Talking through a nanobody interface on the RNA polymerase alpha subunit C-terminal domain

The target, the RNA polymerase alpha subunit C-terminal domain-containing protein from the Rhizobium/Agrobacterium group: MCALNDRPNDRIEFSSLPPRLISVLSRQGISDLSVLAAMDDRQILLLDNIGHDYLQLIKAELARGRGKSVRKQ

The binder we start from, a nanobody of 124 residues: QVQLVESGGGLVQAGDSLRVSCAGSGFSFGFYNVGWFRQAPGKEREFVASIHIIDIINYADSVRGRFTISRDNAESMMYLQMNSLKPEDTAVYYCAASKFYKPGPPRPERVNYWGQGTQVTVSS

Modelled complex:
Amino acid sequence: MCALNDRPNDRIEFSSLPPRLISVLSRQGISDLSVLAAMDDRQILLLDNIGHDYLQLIKAELARGRGKSVRKQ
Amino acid sequence: QVQLVESGGGLVQAGDSLRVSCAGSGFSFGFYNVGWFRQAPGKEREFVASIHIIDIINYADSVRGRFTISRDNAESMMYLQMNSLKPEDTAVYYCAASKFYKPGPPRPERVNYWGQGTQVTVSS
Repeated sequence: MCALNDRPNDRIEFSSLPPRLISVLSRQGISDLSVLAAMDDRQILLLDNIGHDYLQLIKAELARGRGKSVRKQ
Repeated sequence: QVQLVESGGGLVQAGDSLRVSCAGSGFSFGFYNVGWFRQAPGKEREFVASIHIIDIINYADSVRGRFTISRDNAESMMYLQMNSLKPEDTAVYYCAASKFYKPGPPRPERVNYWGQGTQVTVSS
């Protein structure tokens, strides 16, 4: 399916995030990756039940949608 | 320790402008969805305007184009500029803060902290 943009406002239930993390985000009203993409790390860490491990999973998922799968280094 | 205190209410004539303010303490507005609700006598508290943590702004249809919400996160202040006031805008205005991050207008049930309110009265 050829979308105009790969994943604008992508629903988190269709992401690669673990089900527990999806549940934690949904309980706080976060249902789209675009909301997370607009937050900085400090804002994400202030979400209830979100620590550094979950932050890294979120950042990895946001980076996956940018069309680049391999990091130099 | 979160406290919200409104100020700036008063009695004005229809067509006038008024600015109400909300001072926050014990938190930064940049980490909450913040907004204004109002309650007229004998009515349910209703949504007026909000600013989401990611800066999405929403207005109730009844105030869109007349009211402007803004915030200053560095000073923990939020404002509601009310222009072209009508008698039906008469209400106690409450500031609100919420950690429920759905982008649409917040529901009162999702508000974590309320201010004590400031009375706005618009005479005809």

Both chains are numbered sequentially from their first residue, so the nanobody numbers here are not those of an antibody numbering scheme. In bacteria, this domain of the polymerase is known for contacting promoter DNA and transcription activators. Everything that follows, structures and outcomes alike, is computed: a model predicts the complex and judges its interface, and nothing has been measured at the bench.

Let me describe the site first. On the target, the helical residues Val35, Ala38 and Leu46, together with Ile30, Met39 and Leu47 in loops, offer a greasy surface. Around it lie polar and charged groups: Gln28 and Gln43, the positive Arg42 and the negative Asp48. Gly29 leaves some backbone exposed.

The starting nanobody meets this surface with all three of its loops. In CDR1, Gly30 makes a backbone hydrogen bond to target Gln43, and Phe31 lies against Gln43 and Leu46. In CDR2, Ile53 rests on Met39, and Ile54 on Val35 and Ala38. In CDR3, Lys99 forms a salt bridge with Asp48, Phe100 covers Gln28 and Gly29, and Pro103 touches Val35. Binder residues Tyr101 and Lys102 pair backbone to backbone with target Gln28 and Gly29, while Tyr101 also reaches Ile30 and Leu47. In each round, one or more mutations are made on the working design, and the result is compared with it.

Round one is a single mutation in CDR2, H52D. His52 sits at the edge of the greasy patch and only grazes target Val35. The mutation is expected to hurt, and by a large margin, so His52 stays. The model no longer settles on a placement for the nanobody, which leaves no new contacts to read. A likely reason is that aspartate brings a negative charge up to a hydrophobic neighbor that can offer it nothing in return.

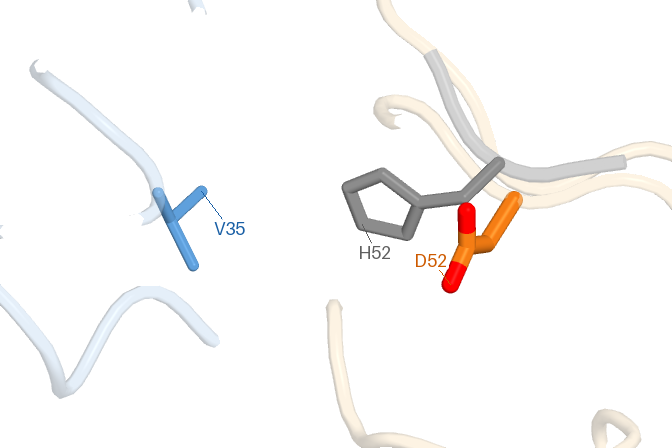
H52D in CDR2 beside target Val35, with the old side chain in gray, the new one in orange and the target's residue in blue. Only one of the repeated predictions is pictured each time, with dashes for its possible hydrogen bonds; some don't hold up in repeat predictions, and the text doesn't count them.

Round two joins a CDR2 change to a CDR3 change: I53E + F100T. Ile53 rests on target Met39, and Phe100 covers Gln28 and Gly29. The pair comes out far behind in the prediction, and the working design is unchanged. Again the model finds no placement it trusts. Glutamate puts a charge where a greasy side chain met methionine, and threonine is much smaller than phenylalanine, so either could plausibly do harm. Made together, they can't be told apart.

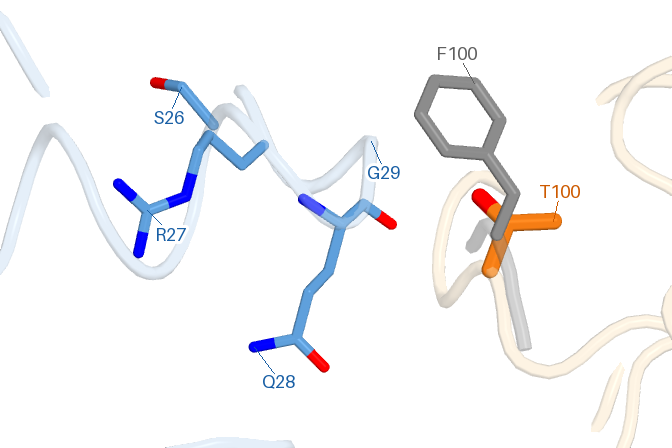
F100T, laid onto the earlier design's pose, near target residues Gln28 and Gly29.

Round three is one mutation in CDR1, F31M. Phe31 lies against target Gln43 and Leu46. The methionine version is predicted to bind more tightly, and it becomes the working design. Met31 touches the same two residues that Phe31 did, so the contact list doesn't explain the gain. Perhaps a flexible, unbranched side chain settles against this surface more easily than a rigid ring, but that is only an inference.

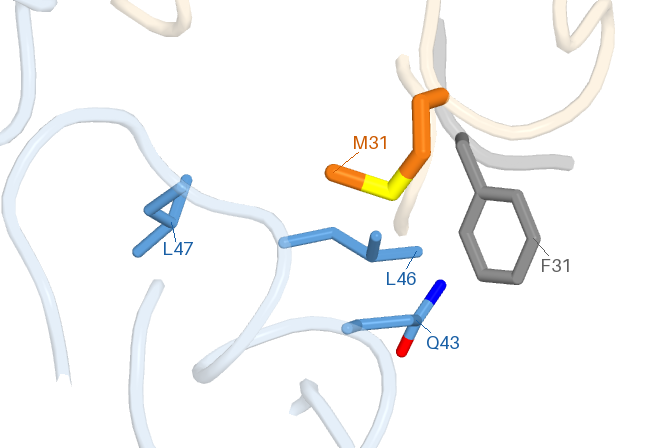
F31M in CDR1, with target residues Gln43, Leu46 and Leu47.

Round four spreads three mutations over the three loops: M31L + I54A + F100K. Met31 contacts target Gln43 and Leu46, Ile54 covers Val35 and Ala38, and Phe100 sits over Gln28 and Gly29. This triple is predicted to impair binding severely, so none of it is carried forward. The pose is not resolved with any confidence. Alanine leaves less greasy surface to cover Val35 and Ala38, and lysine swaps an aromatic ring for a charged chain; how much each contributes, or the leucine, remains open.

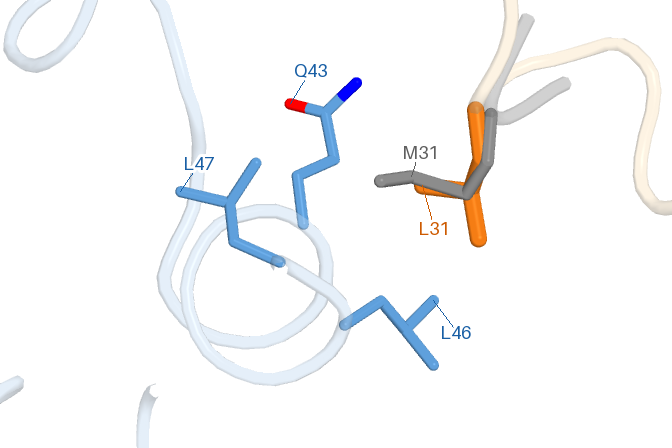
M31L, laid onto the earlier design's pose, with target residues Gln43, Leu46 and Leu47.

Round five pairs I54T in CDR2 with K99R in CDR3. Ile54 covers target Val35 and Ala38, while Lys99 holds a salt bridge with Asp48. Together they come out ahead in the prediction, and both are kept. Thr54 still rests on Val35 and Ala38. Arg99 keeps the salt bridge, and its side chain adds a hydrogen bond to the backbone of Leu46. Elsewhere, His52 now reaches Val35 and Tyr101 reaches Met39, while Pro103 lets go of Val35. Arginine's larger, hydrogen-bonding head group suits a spot with both an acid and open backbone, which may be part of the gain, though the threonine's share is unknown.

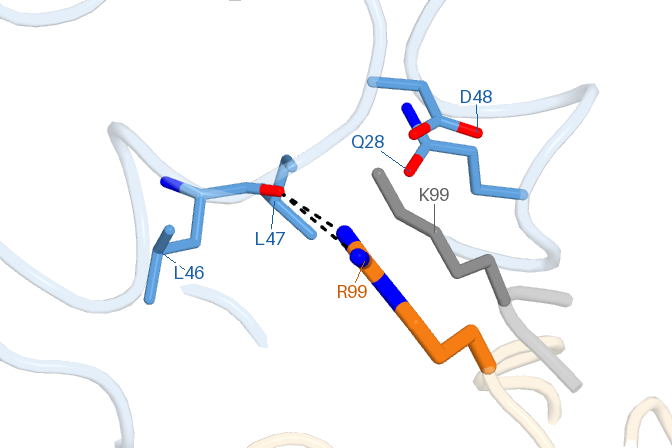
K99R in CDR3, with target residues Leu46, Leu47 and Asp48.

Round six is M31F, which returns the starting residue to position 31, now in a changed background. Met31 touches target Gln43 and Leu46. On its own, this mutation is predicted to weaken binding by a wide margin, and methionine stays. Phe31 actually keeps both contacts and adds Leu47, while His52 loses its hold on Val35. So a longer list of neighbors at one position doesn't guarantee a better interface. The bulkier, stiffer ring may disturb the fit around it, but the contacts alone don't account for so large a drop.

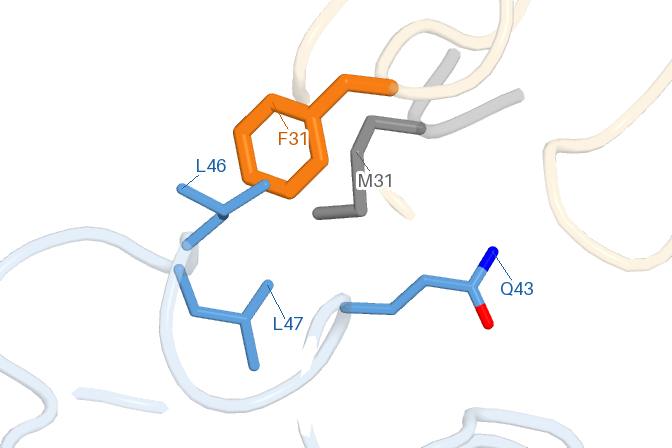
M31F in CDR1, with target residues Gln43, Leu46 and Leu47.

Round seven combines S28I in CDR1 with F100Y in CDR3. Ser28 has no steady contact with the target, and Phe100 covers target Gln28 and Gly29. The double mutant is expected to help, and it replaces the working design. Ile28 now lies against Leu46, a greasy residue meeting another. Tyr100 keeps the contacts of the old phenylalanine, with a hydroxyl added in a partly polar neighborhood. Met31 also picks up Leu47, and Pro103 returns to Val35. The new contact at Ile28 is the most visible change, but the round doesn't separate the two mutations.

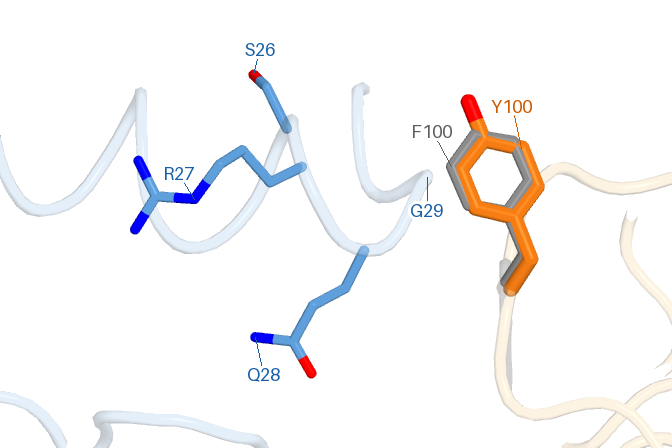
F100Y in CDR3, with target residues Gln28 and Gly29.

Round eight changes two CDR3 neighbors, R99T + Y100W. Arg99 has its salt bridge to target Asp48 and its hydrogen bond to the Leu46 backbone; Tyr100 covers Gln28 and Gly29. The prediction puts this pair far behind, and the working design stands. No dependable pose emerges. Threonine carries no positive charge, so it can't form the salt bridge with Asp48, and that is a reasonable suspect. The larger tryptophan may contribute too.

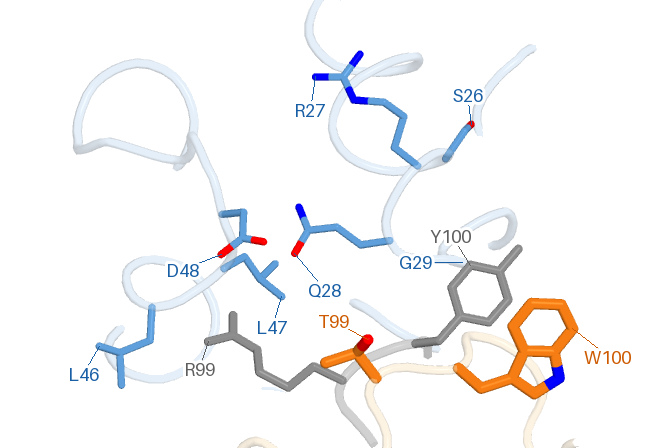
R99T + Y100W, laid onto the earlier design's pose, with target residues Gln28, Gly29, Leu46 and Asp48.

Round nine brings M31L + I53Y, in CDR1 and CDR2. Met31 now touches target Gln43, Leu46 and Leu47, and Ile53 rests on Met39. Binding is predicted to be much weaker with the two together, and neither is kept. The model can't place this variant reliably. Both replacements can still make greasy contacts, so loss of hydrophobic character is not an obvious explanation; shape or size may matter more, with tyrosine being considerably larger than isoleucine.

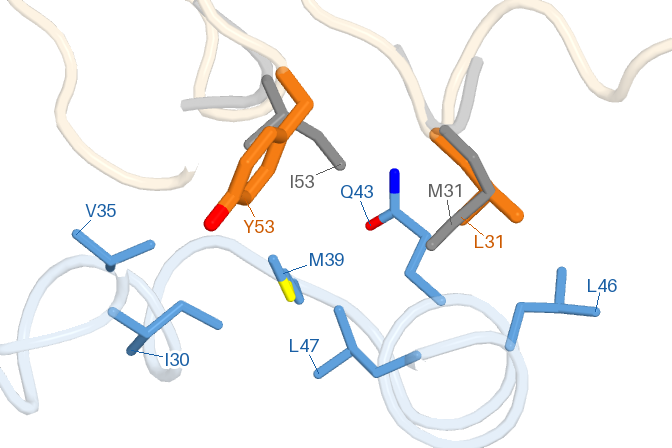
M31L + I53Y, laid onto the earlier design's pose, with target residues Met39, Gln43, Leu46 and Leu47.

Round ten is a triple, G30D + D55G + P106L, with one mutation in each loop. Gly30 gives a backbone hydrogen bond to target Gln43, while Asp55 and Pro106 have no steady contact with the target. The triple is predicted to improve binding, and all three mutations join the working design. Asp30 keeps the backbone hydrogen bond and gains a salt bridge with Arg42, a plain match of opposite charges. Met31 also reaches Met39. Gly55 and Leu106 still touch nothing steadily, so the contacts point to Asp30, but they don't prove that it earns the gain alone.

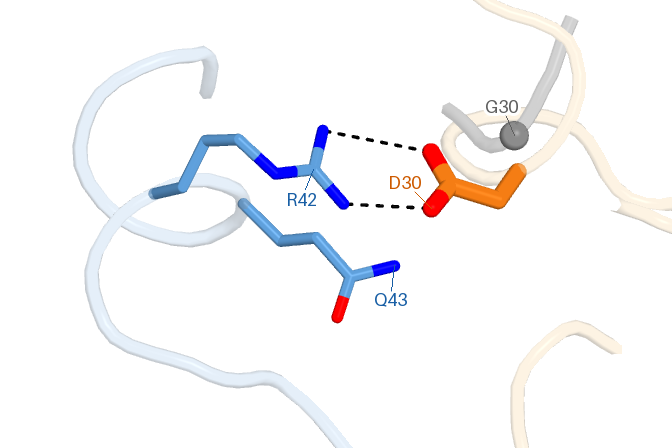
G30D in CDR1, with target residues Arg42 and Gln43.

Round eleven sets M31W in CDR1 beside P103V in CDR3. Met31 now spans target Met39, Gln43, Leu46 and Leu47, whereas Pro103 only brushes Val35. The pair is expected to hurt badly, and the working design does not change. Trp31 keeps only Leu46 of its four neighbors. Val103 does lie against Leu4 and Val35, Ile53 gains a backbone hydrogen bond to Gln43, and Lys102 rests on Gly29. Against that, Ile28 loses Leu46, Asp30 loses its backbone hydrogen bond to Gln43, and His52 loses Val35. The bulk of tryptophan may be what shifts CDR1, though the valine came along with it.

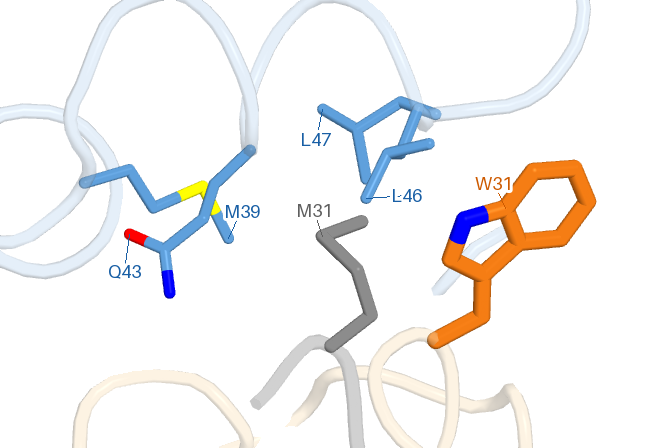
M31W in CDR1, with target residues Met39, Gln43, Leu46 and Leu47.

Round twelve puts two aromatic residues in at once, M31F + Y100W. Met31 has its four neighbors, Met39, Gln43, Leu46 and Leu47, and Tyr100 covers target Gln28 and Gly29. The double mutant falls far behind in the prediction and is set aside. There is no trustworthy pose to inspect. Phenylalanine at 31 was already predicted to be harmful by itself in an earlier background, so it probably contributes here; tryptophan's part is not isolated.

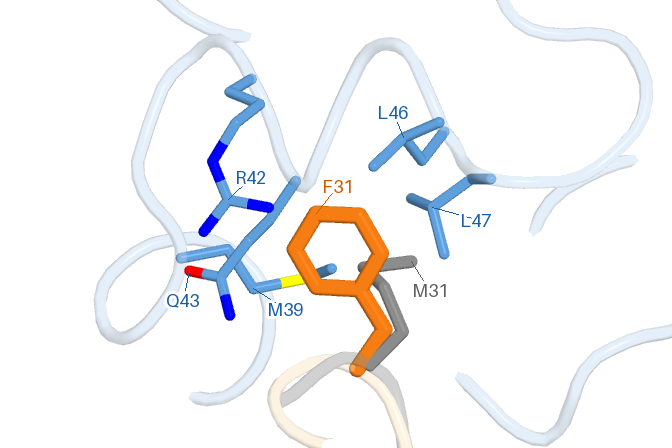
M31F, laid onto the earlier design's pose, with target residues Met39, Gln43, Leu46 and Leu47.

Round thirteen is I28P + R99K. Ile28 lies against target Leu46, and Arg99 holds both Asp48 and the Leu46 backbone. The prediction barely separates this pair from the working design, which is retained. Pro28 still touches Leu46, and Lys99 keeps both the salt bridge and the hydrogen bond; only Met31's contact with Met39 goes. Proline is also nonpolar and lysine is also positive, so the chemistry at both positions is largely preserved.

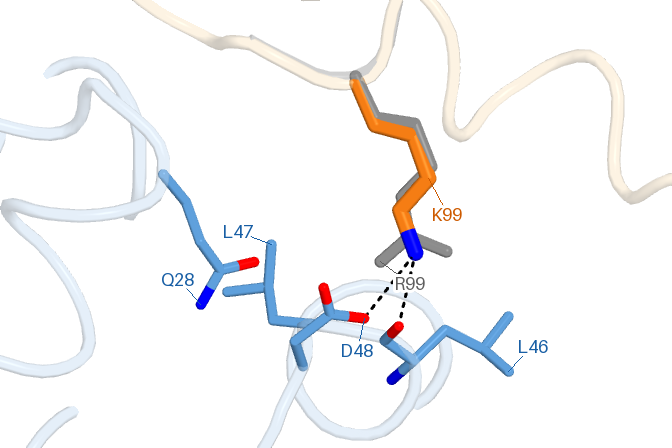
R99K in CDR3, with target residues Leu46 and Asp48.

Round fourteen has three mutations, I28S + M31F + R99K. Ile28 rests on target Leu46, Met31 has its four neighbors, and Arg99 bonds to Asp48 and the Leu46 backbone. This combination is predicted to bind far more weakly, and the working design holds. Ser28 merely skims Arg42 and Leu46. Phe31 keeps Gln43, Leu46 and Leu47 but not Met39. Lys99 retains its salt bridge without the hydrogen bond, and Tyr101 no longer lies against Gln28. Since lysine at 99 was tolerated in the previous round, the phenylalanine and the small polar serine look like the likelier sources of trouble, without being proven so.

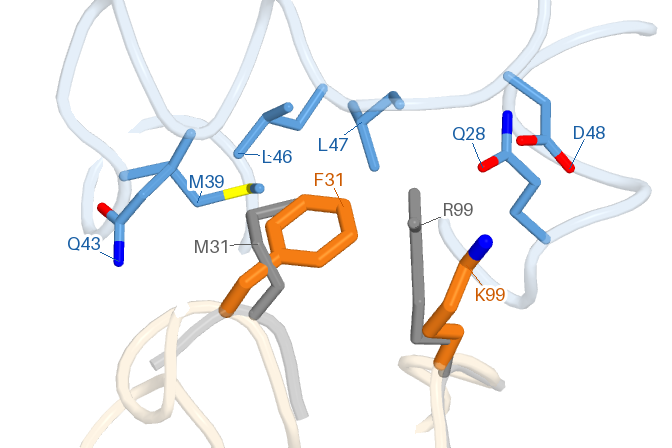
M31F + R99K, with target residues Met39, Gln43, Leu46, Leu47 and Asp48.

Round fifteen touches all three loops with D30T + T54V + Y101H. Asp30 has the salt bridge to target Arg42 and the backbone bond to Gln43. Thr54 covers Val35 and Ala38. Tyr101 pairs with the Gln28 backbone and lies against Gln28, Ile30 and Leu47. The triple is predicted to impair binding heavily, and nothing is carried forward. The model offers no firm placement. Threonine can't replace the charge of Asp30, and histidine is smaller and more polar than tyrosine beside Ile30 and Leu47, but three changes at once leave the cause shared.

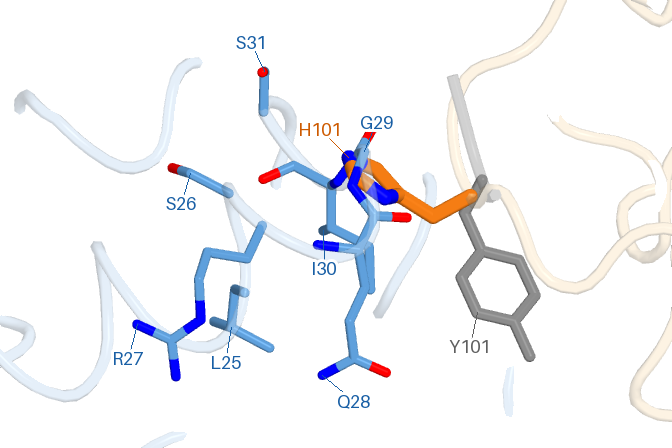
Y101H, laid onto the earlier design's pose, with target residues Gln28, Gly29 and Ile30.

Round sixteen joins T54S and R99S. Thr54 rests on target Val35 and Ala38, and Arg99 holds Asp48 and the Leu46 backbone. The pair comes out behind in the prediction, clearly but not drastically, so both original residues remain. Ser54 just reaches Ala38, and Ser99 has only a faint contact with Gln28. Lys102 gains Gly29, while Met31 drops Met39. Serine is short and uncharged, so the missing salt bridge is a sensible part of the explanation, along with the thinner cover from position 54.

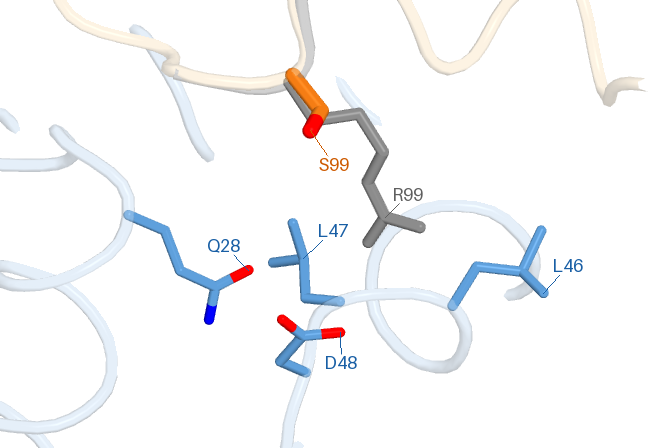
R99S in CDR3, with target residues Gln28, Leu46 and Asp48.

Round seventeen tests position 99 by itself, with R99H. Arg99 makes its salt bridge to target Asp48 and its hydrogen bond to the Leu46 backbone. Histidine is predicted to bind more weakly, a plain loss, and arginine stays. His99 has only slight contact with Gln28 and Asp48, and both of arginine's polar bonds are gone. Histidine is shorter and often uncharged near neutral pH, which fits the loss.

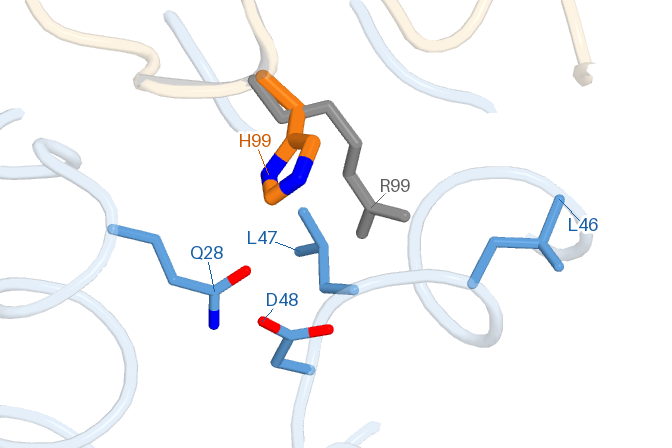
R99H in CDR3, with target residues Gln28, Leu46 and Asp48.

Round eighteen is R99S + K102R. Arg99 has the same two partners, and Lys102 pairs with the backbone of target Gly29. This version is expected to hurt, again plainly, and it is not adopted. Arg102 keeps the backbone pairing, while Ser99 barely meets Gln28 and makes neither of arginine's bonds. The contacts therefore point to position 99, although K102R is never seen alone.

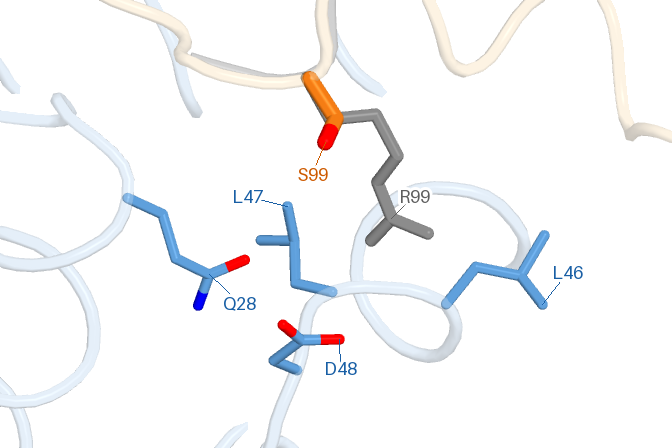
R99S in CDR3, with target residues Gln28, Leu46 and Asp48.

That was the last round, so the best design overall is the one that emerged from round ten. It differs from the start by S28I + G30D + F31M + I54T + D55G + K99R + F100Y + P106L, and it is predicted to bind far more tightly than the starting nanobody, with a confidently modelled interface: QVQLVESGGGLVQAGDSLRVSCAGSGFIFDMYNVGWFRQAPGKEREFVASIHITGIINYADSVRGRFTISRDNAESMMYLQMNSLKPEDTAVYYCAASRYYKPGPLRPERVNYWGQGTQVTVSS

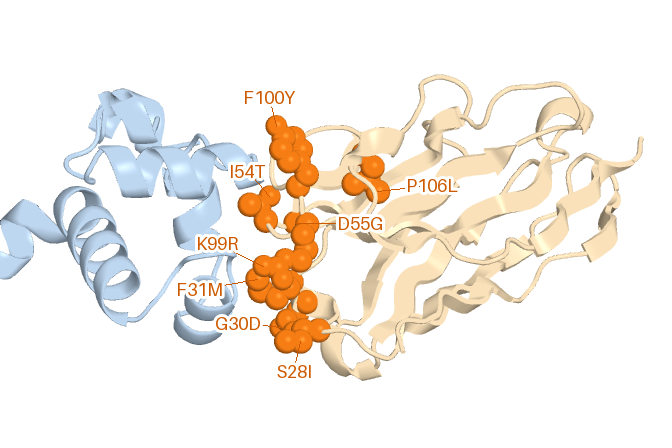
The whole final complex, with the target in pale blue, the binder in pale orange and the side chains that differ from the start shown as orange spheres.

So what does this target want from a binder? The predictions favor a positive side chain at binder position 99, facing target Asp48. Arginine is in the best design and lysine seems tolerable, while histidine alone is predicted to be worse, and serine and threonine appear only in losing combinations. At position 31, they favor methionine over Gln43, Leu46 and Leu47. Phenylalanine loses to it directly, and leucine and tryptophan fare badly, though always with other mutations alongside.

At position 30, aspartate looks well suited to Arg42, with the reservation that it arrived with two other changes. Position 28 seems to want a nonpolar residue against Leu46; isoleucine and proline both serve, and serine does not make that contact firmly. Position 100 goes with phenylalanine or tyrosine over Gln28 and Gly29, while threonine, lysine and tryptophan all sit in losing combinations.

In CDR2, the predictions favor leaving His52 and Ile53 in place and keeping threonine at 54 over Val35 and Ala38, though only the harm from H52D is isolated. Tyr101 and Lys102 contribute backbone pairing to Gln28 and Gly29, and Tyr101 adds greasy contact, so it is prudent to keep it. Above all, avoid placing negative charge against the greasy patch, avoid giving up the positive charge opposite Asp48, and don't assume that a bigger ring, or a longer list of contacts, makes a better interface.